Reshaping a minibinder for a CADD family protein

The starting design is a helical minibinder of 87 residues that rests its second and third helices against a helical face of its target, a CADD family putative folate metabolism protein from Candidatus Trichorickettsia mobilis. All structures and binding outcomes here are computed, not measured.

Target sequence: MNFITRLNDELEQYNLLKHDFYQSWSAGCLSSETLQLYAQEYYKHVAAFPRYVSAIHSSCEHLPHRQILLENLIEEEQGEDNHPELWLRFAEKLGCNRLDMLNEPTLNETRLLVDGYFRLVYQDFATGLGALYAYERQTPEVAKSKIEGLQKFYDVNDQRSLKFFTVHLEADEWHSAECARIIEELGSRQQQSVIDGATNGAKLLWQFLDGMTRSISNAHSGC

Starting design: QSEAERLLPLTPDEQFDSLRSTRREIVAVSNESRSPEAVAAAQRALGGIAELVKAGFGRSPRSRSAVRALLALRRESRRVLRRVAAQ

In silico complex, binder last:
Amino acid sequence: MNFITRLNDELEQYNLLKHDFYQSWSAGCLSSETLQLYAQEYYKHVAAFPRYVSAIHSSCEHLPHRQILLENLIEEEQGEDNHPELWLRFAEKLGCNRLDMLNEPTLNETRLLVDGYFRLVYQDFATGLGALYAYERQTPEVAKSKIEGLQKFYDVNDQRSLKFFTVHLEADEWHSAECARIIEELGSRQQQSVIDGATNGAKLLWQFLDGMTRSISNAHSGC
Amino acid sequence: QSEAERLLPLTPDEQFDSLRSTRREIVAVSNESRSPEAVAAAQRALGGIAELVKAGFGRSPRSRSAVRALLALRRESRRVLRRVAAQ
Repeated sequence: MNFITRLNDELEQYNLLKHDFYQSWSAGCLSSETLQLYAQEYYKHVAAFPRYVSAIHSSCEHLPHRQILLENLIEEEQGEDNHPELWLRFAEKLGCNRLDMLNEPTLNETRLLVDGYFRLVYQDFATGLGALYAYERQTPEVAKSKIEGLQKFYDVNDQRSLKFFTVHLEADEWHSAECARIIEELGSRQQQSVIDGATNGAKLLWQFLDGMTRSISNAHSGC
Repeated sequence: QSEAERLLPLTPDEQFDSLRSTRREIVAVSNESRSPEAVAAAQRALGGIAELVKAGFGRSPRSRSAVRALLALRRESRRVLRRVAAQ
């Protein structure tokens, strides 16, 4: 079994689509208020994500690999349809105010997610690359599931509001494949750091969804 | 057709890499073009590329039919790019 297959098997316990929060999304069981809170809280991660990629790029000594990371960074950050802006369009469709998106997060798990991801990407190249891979490998399937739920249960159908997700249906198939190719070229000690970074990144994402789920338990759920 | 014959003997890594610059340009069209038709065509091309990558393109040798599907996507993508450049 090659290293990437082993890594993916280890990450399966943190498959985001198995989490109760995304199960409720897929079933149409989240209230509008919960979706608004999710959009506001998750924006902190979305807005930070280009900086995660920039940190990993900065720590990458090997130019051909660094150029691959540069392409990812450019796709996240360049132009009027930069990915943080696409998320704000989605949040506006849900009824969020753009200025409120700049407020401090209300969930401690949001702070733990963002601070934790920065800690991983600043630790070393291999650890940061692992954390990036753990997120990007899941993004196409998560985006697909989110689109389906939004269209079926929440009346979000317009291209402008869905563009964050539709871009991520394809972008992270390419970028996670590129990331896996870099990982396979690393030595065994660096590959252990990849496992550690990926596992910790996946746990941070799960912990964020735990925080969202507790938020539902404190608010009256519509199912 | 004759482009398929040139790409088919390439390693999986080389086949994957042959798309990188074209994909970059198509992403730009998807994000920046004011033509809804060009944006829609770019999104279809990106979707096609993602499906090939998901199916293992660039990780294992590809059949002649898979390479032909890729080249059809590249031709459509280049047609989109030429339309945008002419505007």

The binder's Phe16, Leu19, Arg20 and Arg23 on helix 2, and Ile49 and Val53 on helix 3, gather around the target's Trp174. The surrounding target surface is rich in glutamates, several of which pair with positive binder side chains, while the target's Arg181 pairs with the binder's Asp13 and Asp17. Each step makes replacements in the current lead, the best design so far, and is judged against it.

Step 1 combines D13L, R20Y and L46M. Asp13 forms a salt bridge with the target's Arg181, Arg20 meets its Trp174 and Glu178, and Leu46 rests against its Glu170. The modelled interaction gets much weaker, leaving no reliable bound arrangement from which to read new contacts. Removing charge pairs is a plausible cause.

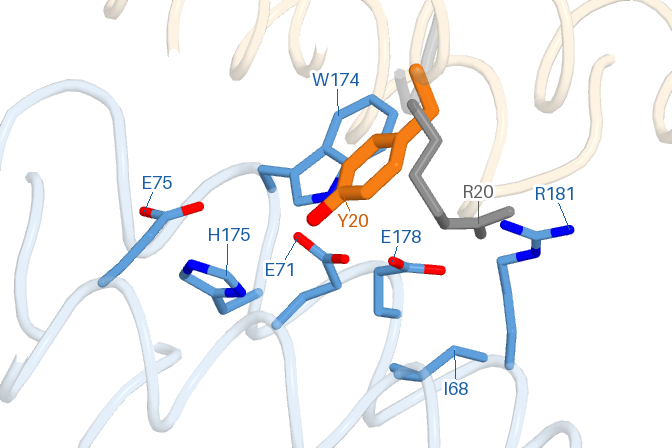
R20Y overlaid on the earlier pose near target Trp174 and Glu178, with the old side chain gray, the new one orange and target residues blue. Throughout, dashed lines are the polar contacts of just the one model drawn; the text counts only contacts that most of the models share.

Step 2 tries R23I and K54Y. Arg23 pairs with the target's Glu75 and lies against its Trp174, while Lys54 pairs with its Glu141 and touches its Glu173. This is predicted to impair binding severely. Neither new side chain is charged, so the glutamates probably lose their partners.

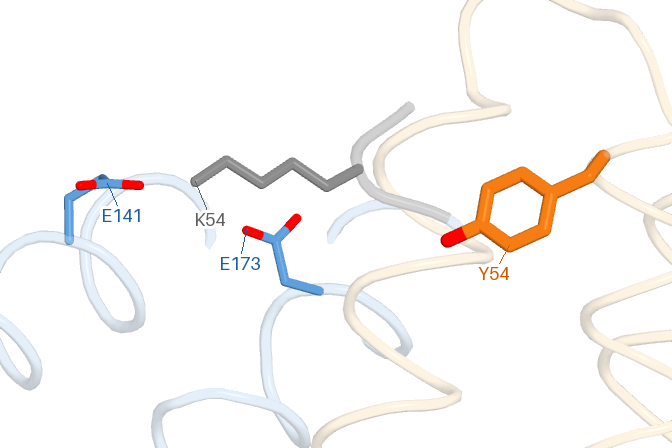
K54Y overlaid on the earlier pose beside target Glu141 and Glu173.

Step 3 brings R24Q, V27L and R74V. On helix 2, Arg24 pairs with the target's Glu71 and Val27 touches its Glu75; Arg74, on helix 4, has no lasting target contact. The set is expected to enhance affinity and becomes the current lead. Gln24 hydrogen-bonds to Glu71, which gains a salt bridge from the binder's Arg20. Leu27 lies against Glu75, and Val74 stays off the interface. The rearranged pairing or the larger leucine may help, but their effects cannot be separated.

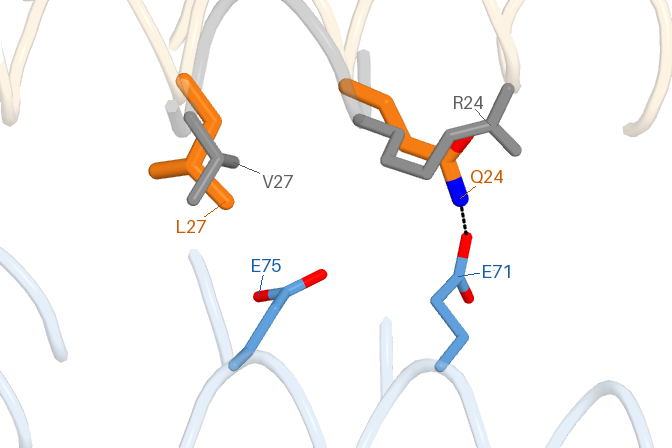
R24Q and V27L beside target Glu71 and Glu75.

Step 4 makes F16I, L46R and K54Y. Phe16 covers the target's Trp174, Ala177, Glu178 and Arg181, Leu46 touches its Glu170, and Lys54 pairs with its Glu141. Predicted binding is badly impaired, and the binder's placement becomes uncertain. A shorter, branched side chain at 16 or the lost lysine charge could be responsible.

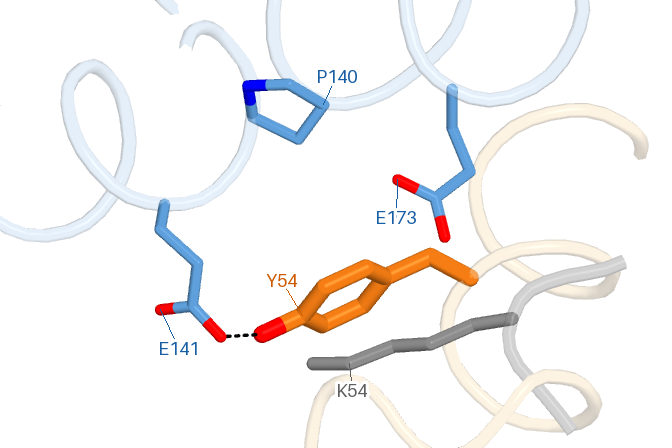
K54Y near target Pro140, Glu141 and Glu173.

In step 5, the replacements are R20V, A50M and K54Y. Arg20 now bridges the target's Glu71 and Glu178, Ala50 sits against its Glu170 and Glu173, and Lys54 reaches its Glu141. The modelled interaction gets far weaker. Besides the loss of salt bridges, methionine may crowd the space that alanine occupies.

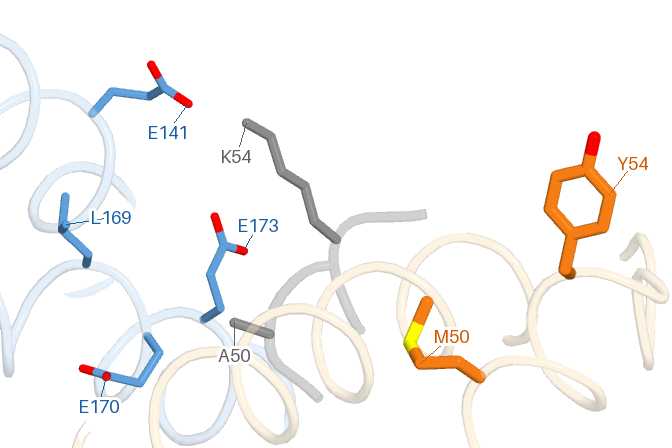
K54Y and A50M overlaid on the earlier pose near target Glu141, Glu170 and Glu173.

Step 6 pairs D17E with L46Y. Asp17 began with a salt bridge to the target's Arg181, and Leu46 leans on its Glu170. Together they are expected to reduce affinity sharply. Because D17E preserves the charge, the bulky tyrosine is the likelier culprit, though no dependable structure confirms it.

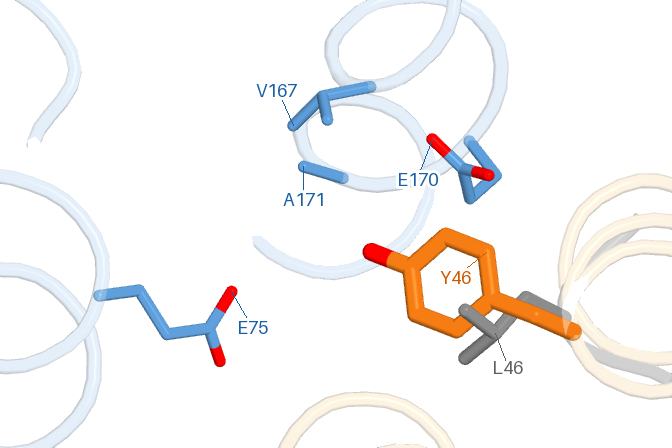
L46Y overlaid on the earlier pose near target Val167, Glu170 and Ala171.

Step 7 introduces R23H and R59K. Arg23 contacts the target's Glu75 and Trp174, and Arg59, in a loop, pairs with its Glu184. The pair is predicted to impair binding greatly. Lysine keeps the loop's charge, whereas histidine is short and mostly neutral, which suggests that the trouble lies at position 23.

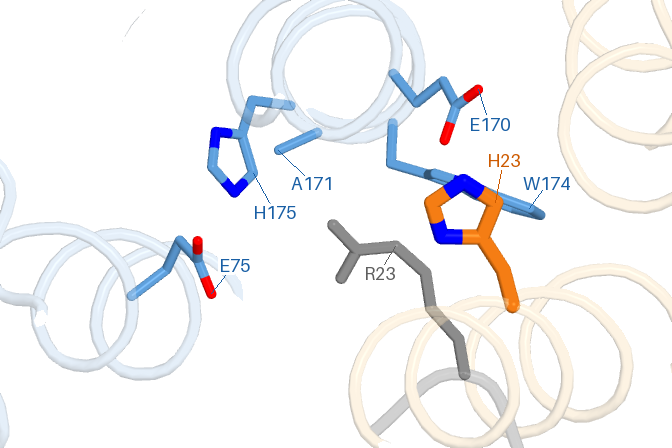
R23H near target Glu75, Trp174 and His175.

Step 8 tests R23W and Q43H, exchanging the same arginine and a helix 3 glutamine with no steady hold on the target. Expected affinity falls steeply. Tryptophan offers plenty of surface for packing, but that apparently cannot stand in for a salt bridge to the target's Glu75.

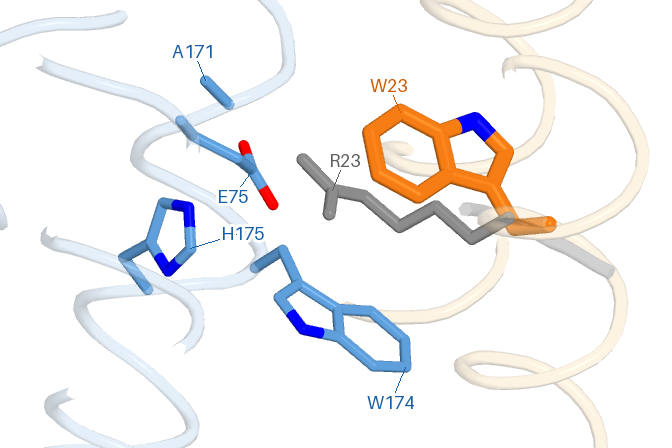
R23W overlaid on the earlier pose near target Glu75 and Trp174.

Step 9 applies R23L and I49L to residues that both touch the target's Trp174. The modelled interaction becomes much weaker. Leucine at 49 alters only shape, while at 23 it also removes the charge facing the target's Glu75, probably the more costly change.

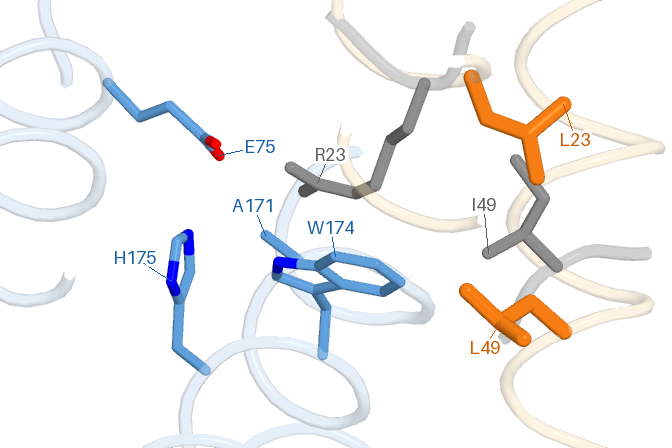
R23L and I49L overlaid on the earlier pose near target Glu75 and Trp174.

Step 10 combines F16M and S30R on helix 2. Phe16 spans the target patch from Trp174 to Arg181, and Ser30 only grazes the target's Lys163. This is predicted to improve binding, and both replacements join the current lead. Met16 keeps contact with the target's Trp174 and Glu178, while Arg30 forms a salt bridge with its Glu170 despite lying near the positive Lys163. The added charge pair may explain the gain, although flexible methionine could contribute too.

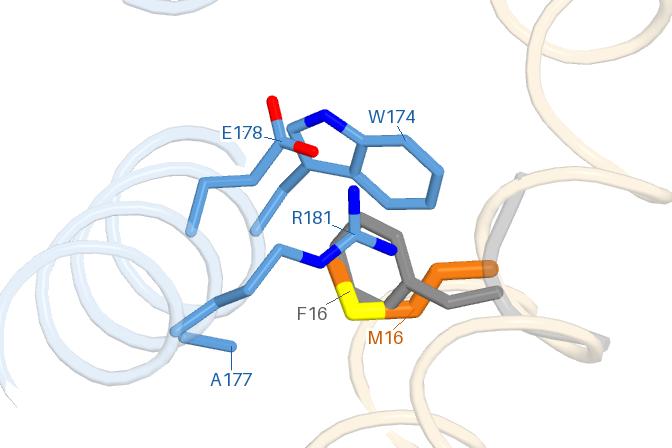
F16M against target Trp174, Ala177, Glu178 and Arg181.

Step 11 makes R20I and I49M. Both original residues lie against the target's Trp174, and Arg20 also links its Glu71 and Glu178. The change is expected to reduce affinity greatly. Isoleucine cannot supply those salt bridges, a likely reason, though methionine's share is unknown.

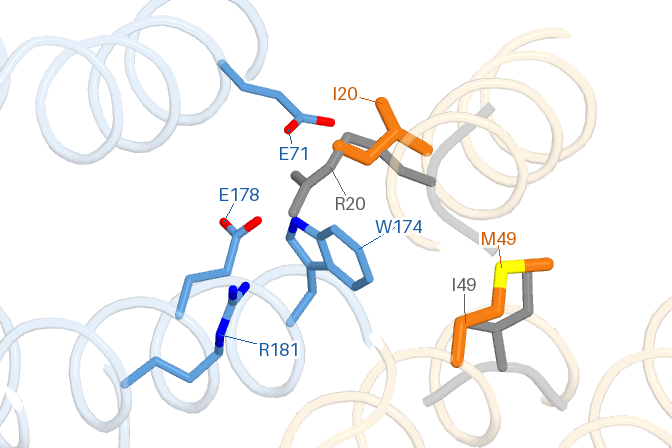
R20I and I49M near target Glu71, Trp174 and Glu178.

Step 12 tries L27K and A50Y. Leu27 touches the target's Glu75, and Ala50 nestles against its Glu170 and Glu173. The modelled interaction weakens drastically. Lysine would seem compatible with a nearby glutamate, so suspicion falls on tyrosine, which may be too large for alanine's place.

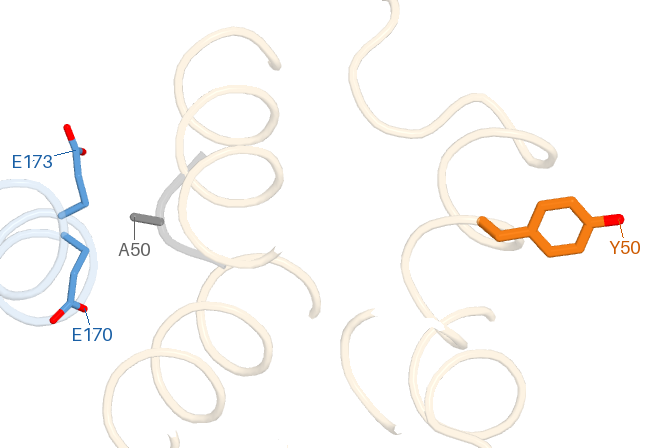
A50Y overlaid on the earlier pose beside target Glu170 and Glu173.

Step 13 brings R20T, L46K and K54P. Arg20 pairs with the target's Glu71 and Glu178, Leu46 touches its Glu170, and Lys54 pairs with its Glu141. Binding is predicted to suffer heavily. Established charge pairs are removed on both helices, and proline, lacking a backbone hydrogen-bond donor, may also distort helix 3.

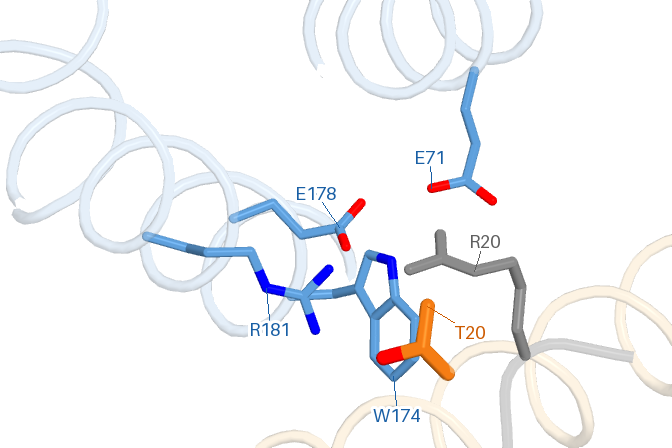
R20T overlaid on the earlier pose near target Glu71, Trp174 and Glu178.

In step 14, R20E and R30K replace the arginine between the target's Glu71 and Glu178 and the one paired with its Glu170. The modelled interaction gets far weaker. Position 30 stays positive, but position 20 turns negative among acidic neighbours, so repulsion is the natural inference.

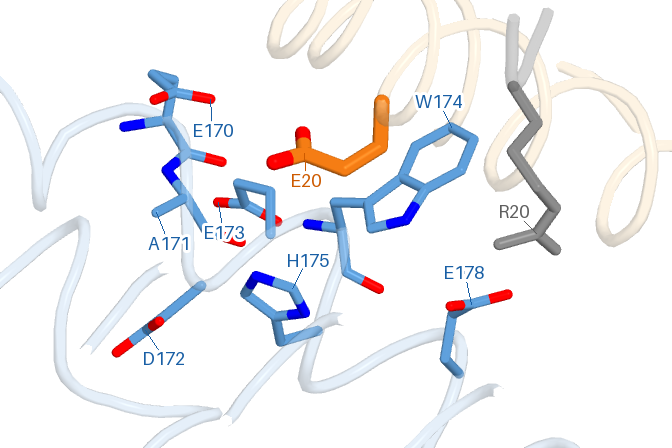
R20E overlaid on the earlier pose near target Trp174 and Glu178.

Step 15 tests D17Y and R20D. Asp17 has no persistent target contact in the current lead, while Arg20 holds the target's Glu71, Glu178 and Trp174. These replacements are expected to reduce affinity severely. Aspartate both reverses the charge and shortens the side chain, probably sacrificing tryptophan packing along with the salt bridges.

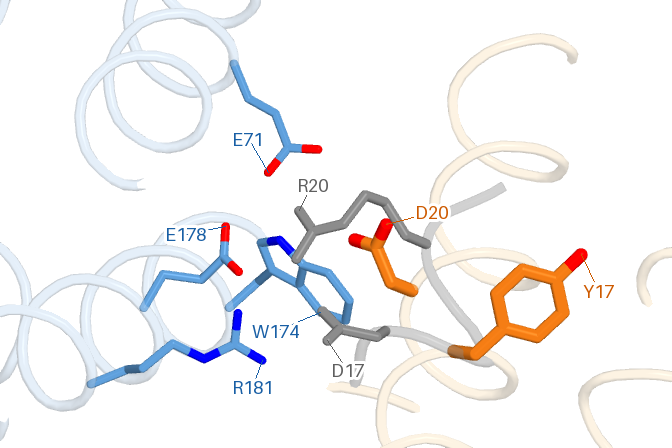
R20D and D17Y overlaid on the earlier pose near target Glu71, Glu178 and Arg181.

Step 16 puts L46K and K54R on helix 3, where Leu46 meets the target's Glu170 and Lys54 its Glu141 and Glu173. The pair is predicted to impair binding badly. Charge alone does not explain this, since both new residues are positive. Leucine's nonpolar shape or lysine's particular fit may matter more.

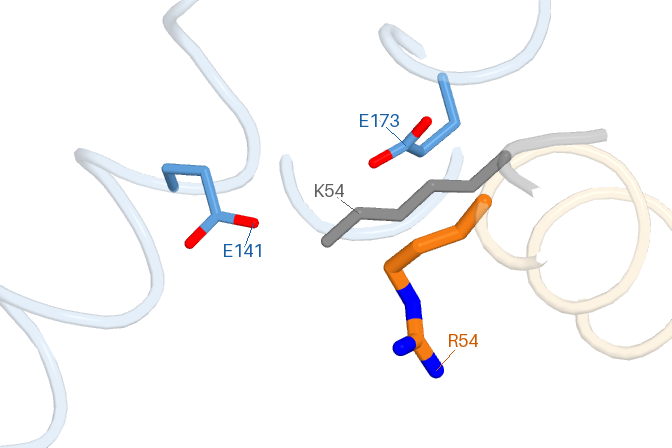
K54R beside target Glu141 and Glu173.

Step 17 combines I49V and A86R. Ile49 touches the target's Trp174, and Ala86, on helix 4, makes no regular target contact. The modelled interaction gets stronger, and the current lead takes both replacements. Val49 still touches Trp174, and Arg86 finds no steady partner. The contacts leave the gain unexplained, though a smaller side chain might fit more comfortably, or extra positive charge might suit the acidic surface.

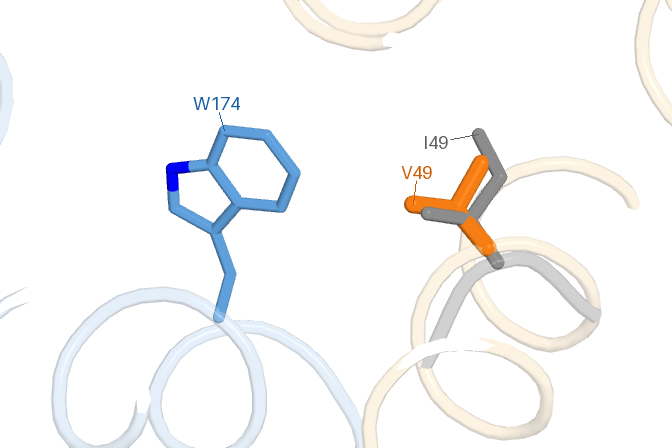
I49V against target Trp174.

Step 18 tries Q24R and L71Y. Gln24 hydrogen-bonds to the target's Glu71, while the binder's own Leu71, on helix 4, has no stable target contact. This is expected to reduce affinity, so the current lead stands. Arg24 only brushes Glu71, and Tyr71 stays off the interface. The binder's Arg20 loses its bridge to Glu71, and Met16 loses contact with the target's Glu178. These losses seem to outweigh new contacts from the binder's Val53, Gly58 and Arg59 to the target's Ala177, Arg181 and Glu184, respectively.

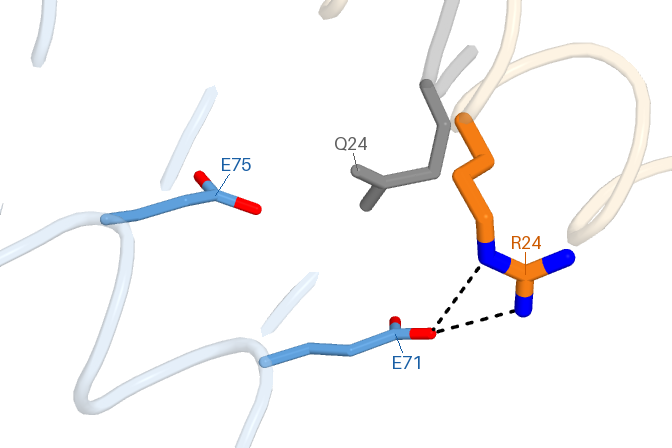
Q24R near target Glu71 and Glu75.

The best design overall comes from step 17 and carries F16M, R24Q, V27L, S30R, I49V, R74V and A86R. It is predicted to bind far better than the starting design, and its interface is modelled with confidence.

Final design: QSEAERLLPLTPDEQMDSLRSTRQEILAVRNESRSPEAVAAAQRALGGVAELVKAGFGRSPRSRSAVRALLALVRESRRVLRRVARQ

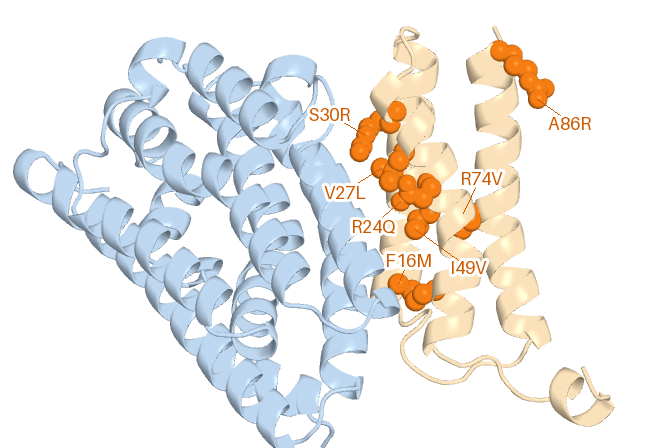
The whole final complex, with the target pale blue, the binder pale orange and side chains that differ from the start as orange spheres.

For this target, the predictions favor a binder that wraps Trp174 and answers the glutamates around it with well-placed positive charges. The binder's Met16, Leu19, Val49 and Val53 supply nonpolar packing. Its Arg20 and Arg23 do both jobs, lying against the tryptophan while Arg20 reaches the target's Glu71 and Glu178 and Arg23 reaches its Glu75. Around this core, the favored binder pairs Arg30 with the target's Glu170, Lys54 with its Glu141 and Asp13 with its Arg181. It also has a hydrogen-bonding glutamine at 24, leucines at 27 and 46, and a small alanine at 50.

Because replacements always came in groups, the lesson for any single position is an inference. Still, every variant that altered the binder's Arg20, Arg23, Leu46, Ala50 or Lys54 is predicted to bind far worse. The predictions argue against neutral or acidic residues at 20, uncharged ones at 23, bulk at 50, and swapping Leu46 or Lys54 even when the new charge looks suitable.